# Designing a minibinder against a DUF1330 domain-containing protein

The target is a DUF1330 domain-containing protein from Bacteroidota.

Target sequence: MSEEKAILVINAIVNKENMAEVPVYLENIMPVFAKNGGKPVGRYKTVQQLEGIDSPEMIAIFEFESVDVINTMINGADFTNLSDLRARVFDKLNMVICTEL

Starting minibinder: MSFEEELEKFRRYLEEGIIELKRFRDPEDGREYYQVYIKMGDDPEEPPAPIAKLPITDDPEEFENALRAAIMKIDFFLHAKELADEAQAQ

Predicted structure:
């Protein structure tokens, strides 16, 4: 179970009224991912929403060694201390932990 | 995207003036880095913002990992800015 690689899939809509804090958040969050062994797998922009509501504008995918690693990271102080900044930078932020089917 | 494609993209951003570099010594670890700054827009009152660090290192794996992370942050910001600019134009 904990031996299986996991991915963190991030779907985002940025708060356009707070562009100044976007680089600040990125510079703070990316080292947290890297320190916990996160590797960027892909970055994508939305071209068109085909179904549903609340289309993200951007998708980022990171690979980690396990689900347990991701859970430890998101419950850790380095991640949780960014909660207020994260809330200011994004109008919508959806993060999902996944493993391969 | 291959590392070569990421490096070429980074070089183009420098050439186009989208990003700029400034060498500095990090007091926390005593190491030297290139601080990457990104243009926030055409407003002369808004200074460029720090967005990434590239280590000055002999370790090619360390440099590659840092460059990939830097490009990811830069592309994320540039797309968000493009959308913000489009929203203001409407």

Every structure and outcome described here is computed, and none comes from measurement.

## The binder's second helix

The first candidate is H79Y. Versus the running best, for now the starting design, it is predicted to be a much weaker binder. On helix 2, histidine and tyrosine alike lie against the target's K45 and M58 and hydrogen-bond to its E57 backbone. Nearby, the binder's F76 loses the target's F90 and picks up R43 and A60. The larger ring may disturb its neighbour's seating, but the contacts hardly account for so large a drop. H79 stays.

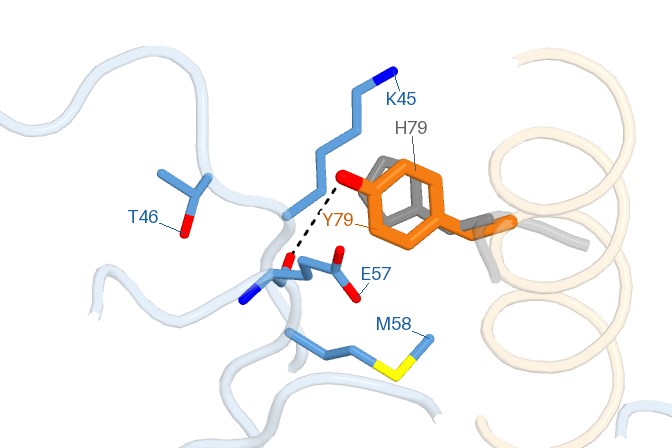
H79Y beside the target's K45, E57 and M58, with the old side chain gray, the new one orange and target residues blue. These views use one predicted model apiece and draw its polar contacts as dashes; the text follows the consensus of the predictions, so the two can differ.

Next, I71M is predicted to strengthen binding. Isoleucine here on helix 2 only grazes the target's R43, whereas the methionine's backbone hydrogen-bonds to it. On strand 3, the backbone of the binder's I51 also gains a hydrogen bond to the target's E27. Both gains involve the main chain, so the unbranched, helix-friendly methionine may act by letting the binder settle differently. I71M is carried forward.

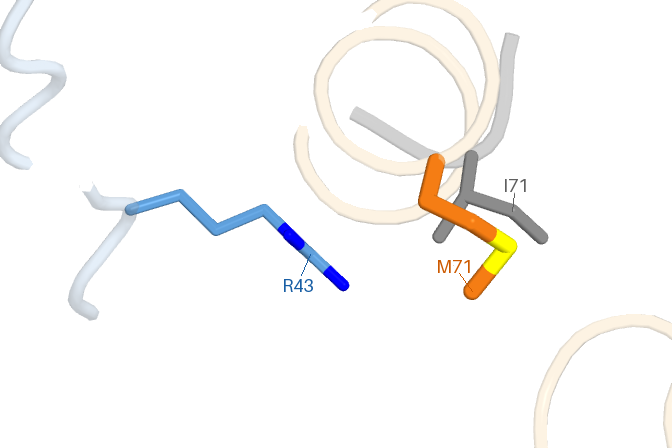
I71M and the target's R43.

Between the running best and A49S/A80V, the prediction favors neither. Serine on strand 3 gives up alanine's contact with the target's P23, while valine on helix 2 keeps the target's M19 and trades V14 for V22. Binder strand contacts with the target's E27 disappear, but the binder's E61 and N65 reach the target's K39, and R68 reaches P40. Gains and losses plausibly cancel, and neither edit is kept.

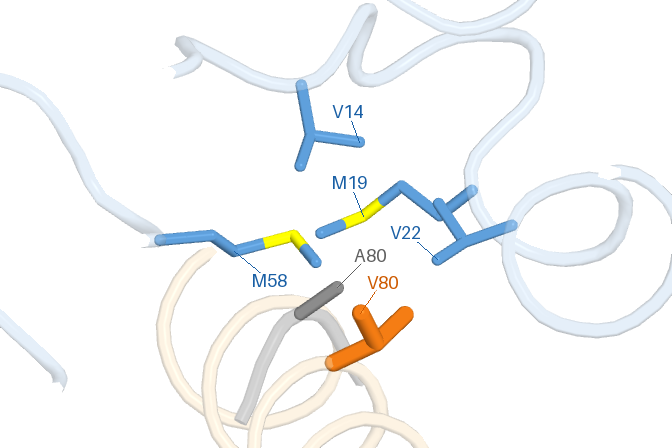
A80V among the target's V14, M19, V22 and M58.

Carrying M72W/F77M, the binder is predicted to be weaker than the running best. W72 retains methionine's contacts with the target's P40, R43, A60 and F62 and adds M30 and G42. M77 keeps the target's M19 and P23 but exchanges V22 for A20. Meanwhile, the binder's M40 and A49 come off P23. The bulky indole may prop the interface open, or the phenyl ring may be missed; the pair cannot tell us which. Both edits are dropped.

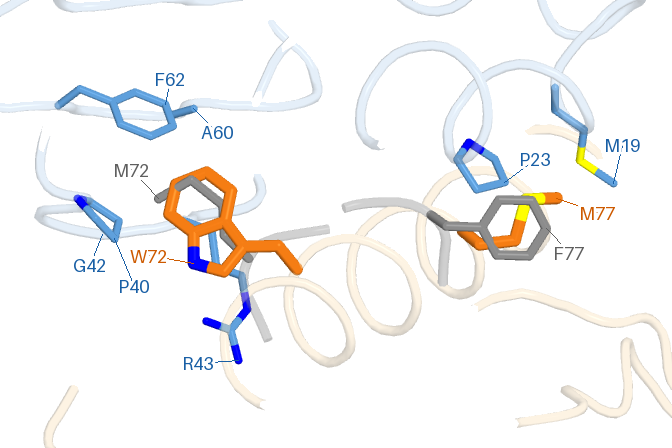
M72W/F77M with the target's M19, P23, P40, R43, A60 and F62.

## Helix 1 and the target's R43

There is reason to expect that K9W makes binding neither stronger nor weaker. The lysine on helix 1 sits near the like-charged R43 of the target. Tryptophan removes that charge but finds no lasting contact, so the repulsion probably costs little. The binder's I51 also loses its backbone bond to the target's E27, which suggests that this bond is dispensable. K9 remains.

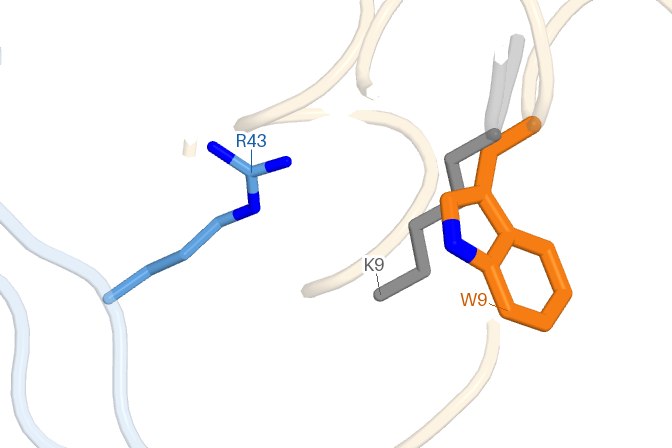
K9W near the target's R43.

For E6A/A80N, predicted affinity is far lower than for the running best. The model cannot place this variant reliably, so only the old contacts can guide us. The binder's E6 forms a salt bridge with the target's R43, and A80 nestles against its V14 and M19. Deleting the charge and putting a polar amide against hydrophobic side chains could each hurt. Their shares are unknown, and neither is retained.

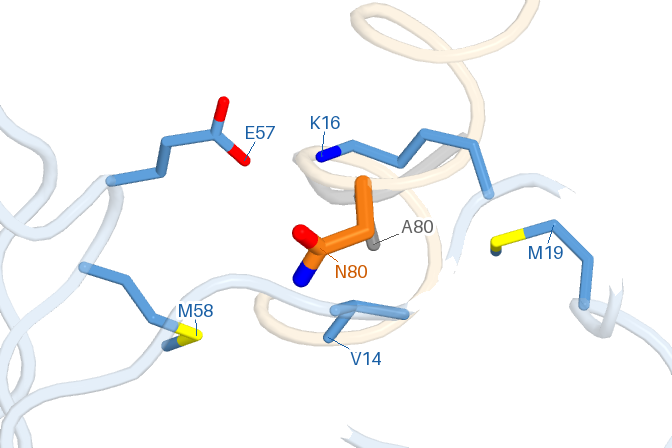
A80N with the target's V14, K16, M19, E57 and M58.

## Strand 3 and the neighbouring stretch of helix 2

Versus the running best, I51L/A84L is predicted to bind much more weakly. L51 touches the target's P23 but lacks the backbone bond to E27, and the binder's A52 and K73 lose their polar links to E27 too. L84 meets the same target residues as alanine, K16 and M19. Leucine may fit the strand less well than β-branched isoleucine, or crowd the end of the helix. The running best stands.

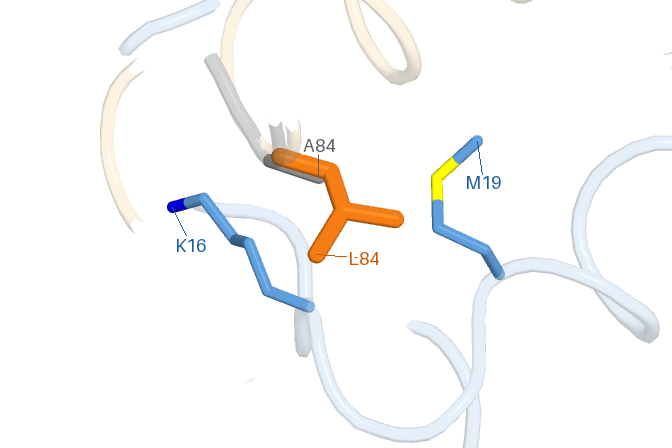
A84L against the target's K16 and M19.

The predicted effect of K53R/F77W is to weaken binding. Lysine on strand 3 only brushes the target's E27, and arginine makes no persistent contact. Tryptophan covers the same M19, V22 and P23 on the target helix as phenylalanine, while the binder's K81 gains M19. The contacts offer no clear reason for the decline, and the pair is set aside.

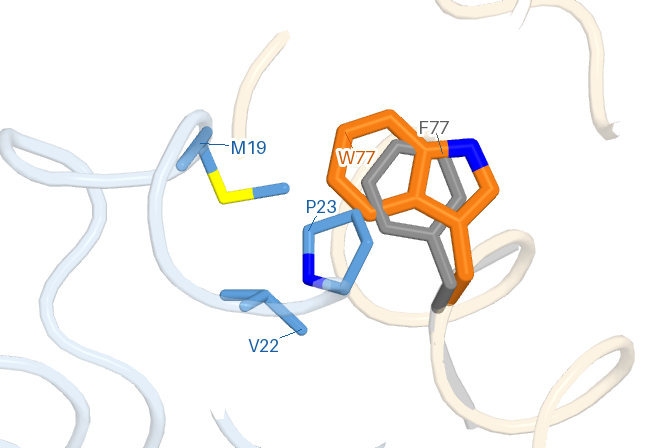
F77W over the target's M19, V22 and P23.

Of the running best and D75G/F76R, the running best is the better predicted binder by a wide margin. No dependable arrangement of the complex emerges for the variant. In the running best, D75 forms a salt bridge with the target's R43, and F76 sits among its V14, V22, L26, M58 and F90. Glycine removes the ion pair and tends to loosen a helix, while arginine brings a charge to a hydrophobic pocket. Either could be responsible, and both are discarded.

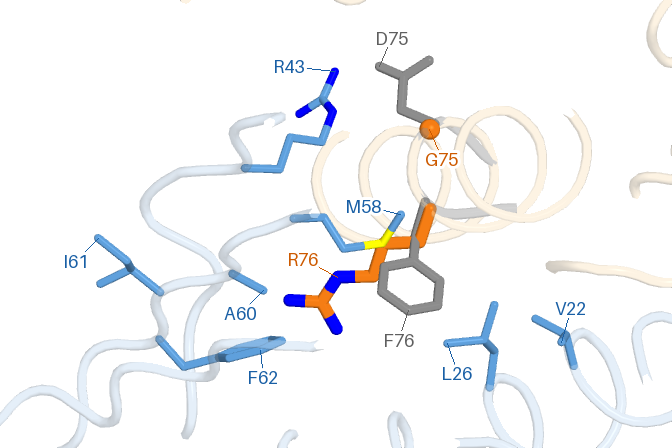
D75G/F76R laid onto the earlier design's pose, with the target's V22, L26, R43, M58, A60 and F62.

With P50D/K81N, the binder is expected to be weaker than the running best. Both original residues are peripheral: P50 skims the target's P23 and E27, and K81 its M19. Neither replacement holds a contact. The binder's M40 and A49 leave P23, and new salt bridges from its E61 and E82 to the target's K39 and K45 apparently do not compensate. Proline may help shape the strand, though its role is not isolated. Neither edit goes forward.

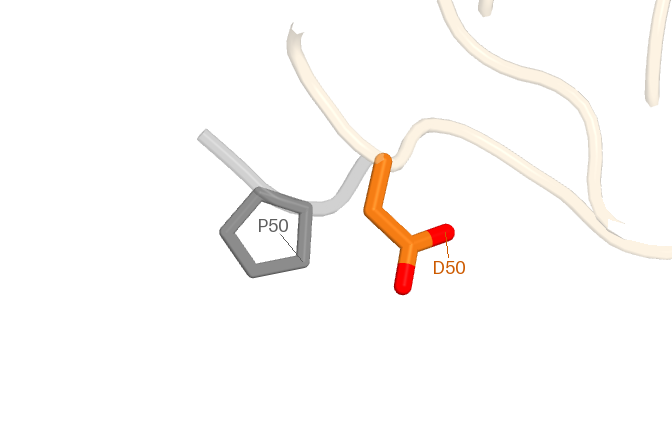
P50D, with no target residue near enough to be drawn.

I51V is expected to make binding much weaker. Valine is just one carbon smaller, yet it makes only glancing contact with the target's E27 in place of the backbone bond. The binder's M40 and A49 also lose the target's P23, and F77 loses M19. Since valine is β-branched too, branching alone is not enough; isoleucine's particular shape may support the surrounding packing. I51 is retained.

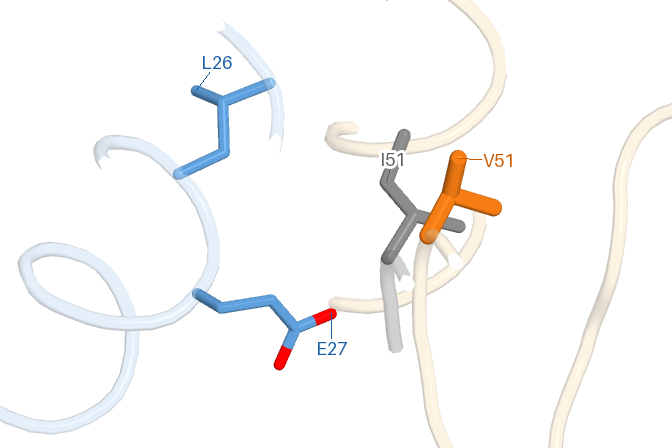
I51V beside the target's L26 and E27.

## The target's hydrophobic face

For F76Y, predicted affinity falls far below that of the running best. Tyrosine keeps the target's L26 and M58 but loses V14, V22 and F90. The likely reading is that this pocket suits a plain phenyl ring, and that an added hydroxyl, costly to bury without a partner, shifts the ring out of position. F76 stays.

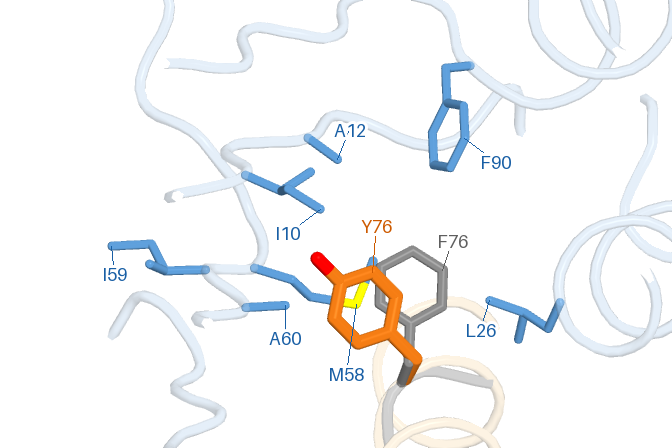
F76Y among the target's I10, A12, L26, M58, A60 and F90.

Versus the running best, A80H is predicted to be the weaker binder. Histidine keeps alanine's contacts with the target's V14 and M19, reaches M58 and hydrogen-bonds to E57. However, the binder's H79 loses M58, so the new ring may simply crowd its neighbour. Valine was tolerated here alongside A49S, which fits a preference for small nonpolar side chains. Alanine is kept.

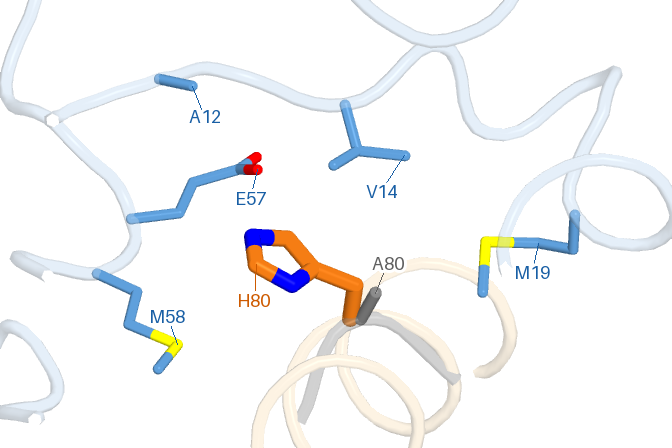
A80H with the target's V14, M19, E57 and M58.

The pair A69M/K73S is predicted to strengthen binding greatly. Alanine at 69 on helix 2 scarcely reaches the target's M30 and P40, whereas methionine packs against both and against F33, A34 and F62. A long, flexible, nonpolar side chain suits this hollow between the target's helix and sheet. S73 keeps the target's L26 but gives up lysine's contact with M30 and salt bridge to E27.

The surroundings adjust as well. The binder's Q35 now hydrogen-bonds to E27, while the backbone bonds from I51 and A52 are lost. I51 packs against the target's L26, and the binder's N65 bonds to the target's G38 backbone. Filling the hollow is an attractive explanation, but serine may contribute by making room, and neither edit is tested alone. Both join I71M in the running best.

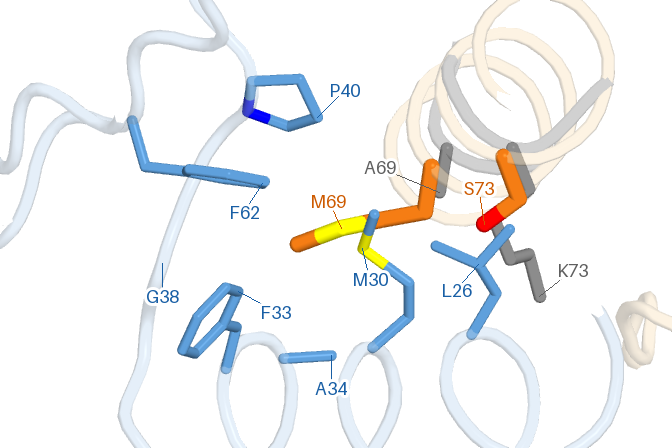
A69M/K73S with the target's L26, M30, F33, A34, G38, P40 and F62.

Between this running best and E61D, neither is predicted to bind better. Glutamate, early in helix 2, only just reaches the target's K39, and the shorter aspartate has no stable contact. So marginal an interaction probably contributes little, and E61 is left in place.

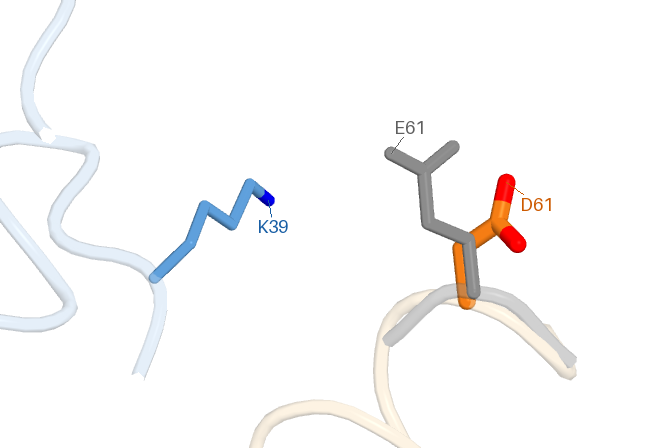
E61D near the target's K39.

Carrying I51A/F76L, the binder is predicted to be weaker than the running best. A51 loses isoleucine's packing against the target's P23 and L26 and merely grazes E27. L76 keeps the target's L26 and M58 but, like tyrosine, misses V14 and F90. The binder's M40 and N65 also lose their contacts with P23 and G38. Both smaller side chains probably leave space unfilled, and neither is adopted.

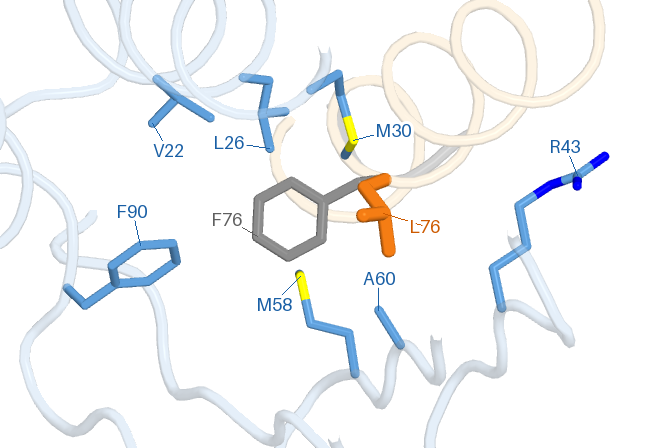
F76L with the target's V22, L26, M30, M58, A60 and F90.

## The whole interface

The best design overall is I71M/A69M/K73S, predicted to bind far better than the start, with a confidently modelled interface.

Final sequence: MSFEEELEKFRRYLEEGIIELKRFRDPEDGREYYQVYIKMGDDPEEPPAPIAKLPITDDPEEFENALRMAMMSIDFFLHAKELADEAQAQ

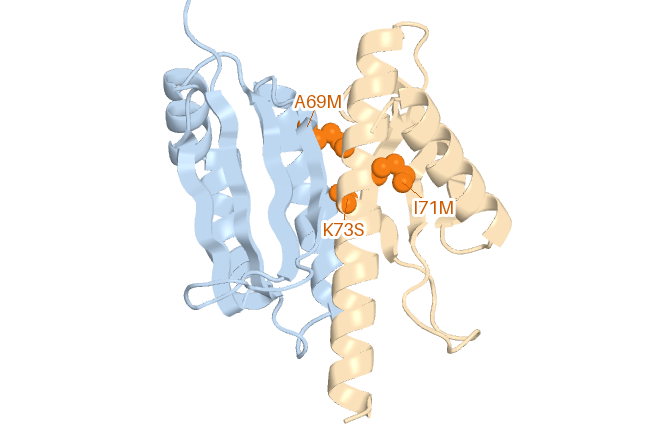
The final complex, with the target pale blue, the binder pale orange and side chains that differ from the start as orange spheres.

The predictions favor a binder that lays closely fitted nonpolar side chains from helix 2 between the target's helices and sheet. They favor phenylalanine at 76 against the target's V14, L26, M58 and F90, methionine at 72 over P40, A60 and F62, and methionine at 69 toward M30, F33 and A34, paired with a small serine at 73. Methionine is also preferred at 71, perhaps indirectly, since it has no lasting target contact in the final model.

Around this core, the favored binder keeps I51 and F77 against the target helix bearing P23, histidine at 79, and a small nonpolar residue at 80. Its acidic E6 and D75 face the target's R43, although neither is tested alone. Positions 9 and 61 appear more forgiving.

The predictions argue against tyrosine at 76 or 79, shortening I51 to valine, and a bulky polar ring at 80. Tryptophan at 72 or 77 fares poorly too, though only in paired edits. Extra contacts and outlying salt bridges are no guarantee of better predicted binding; this target appears to reward filling its hydrophobic face without displacing the side chains already seated there.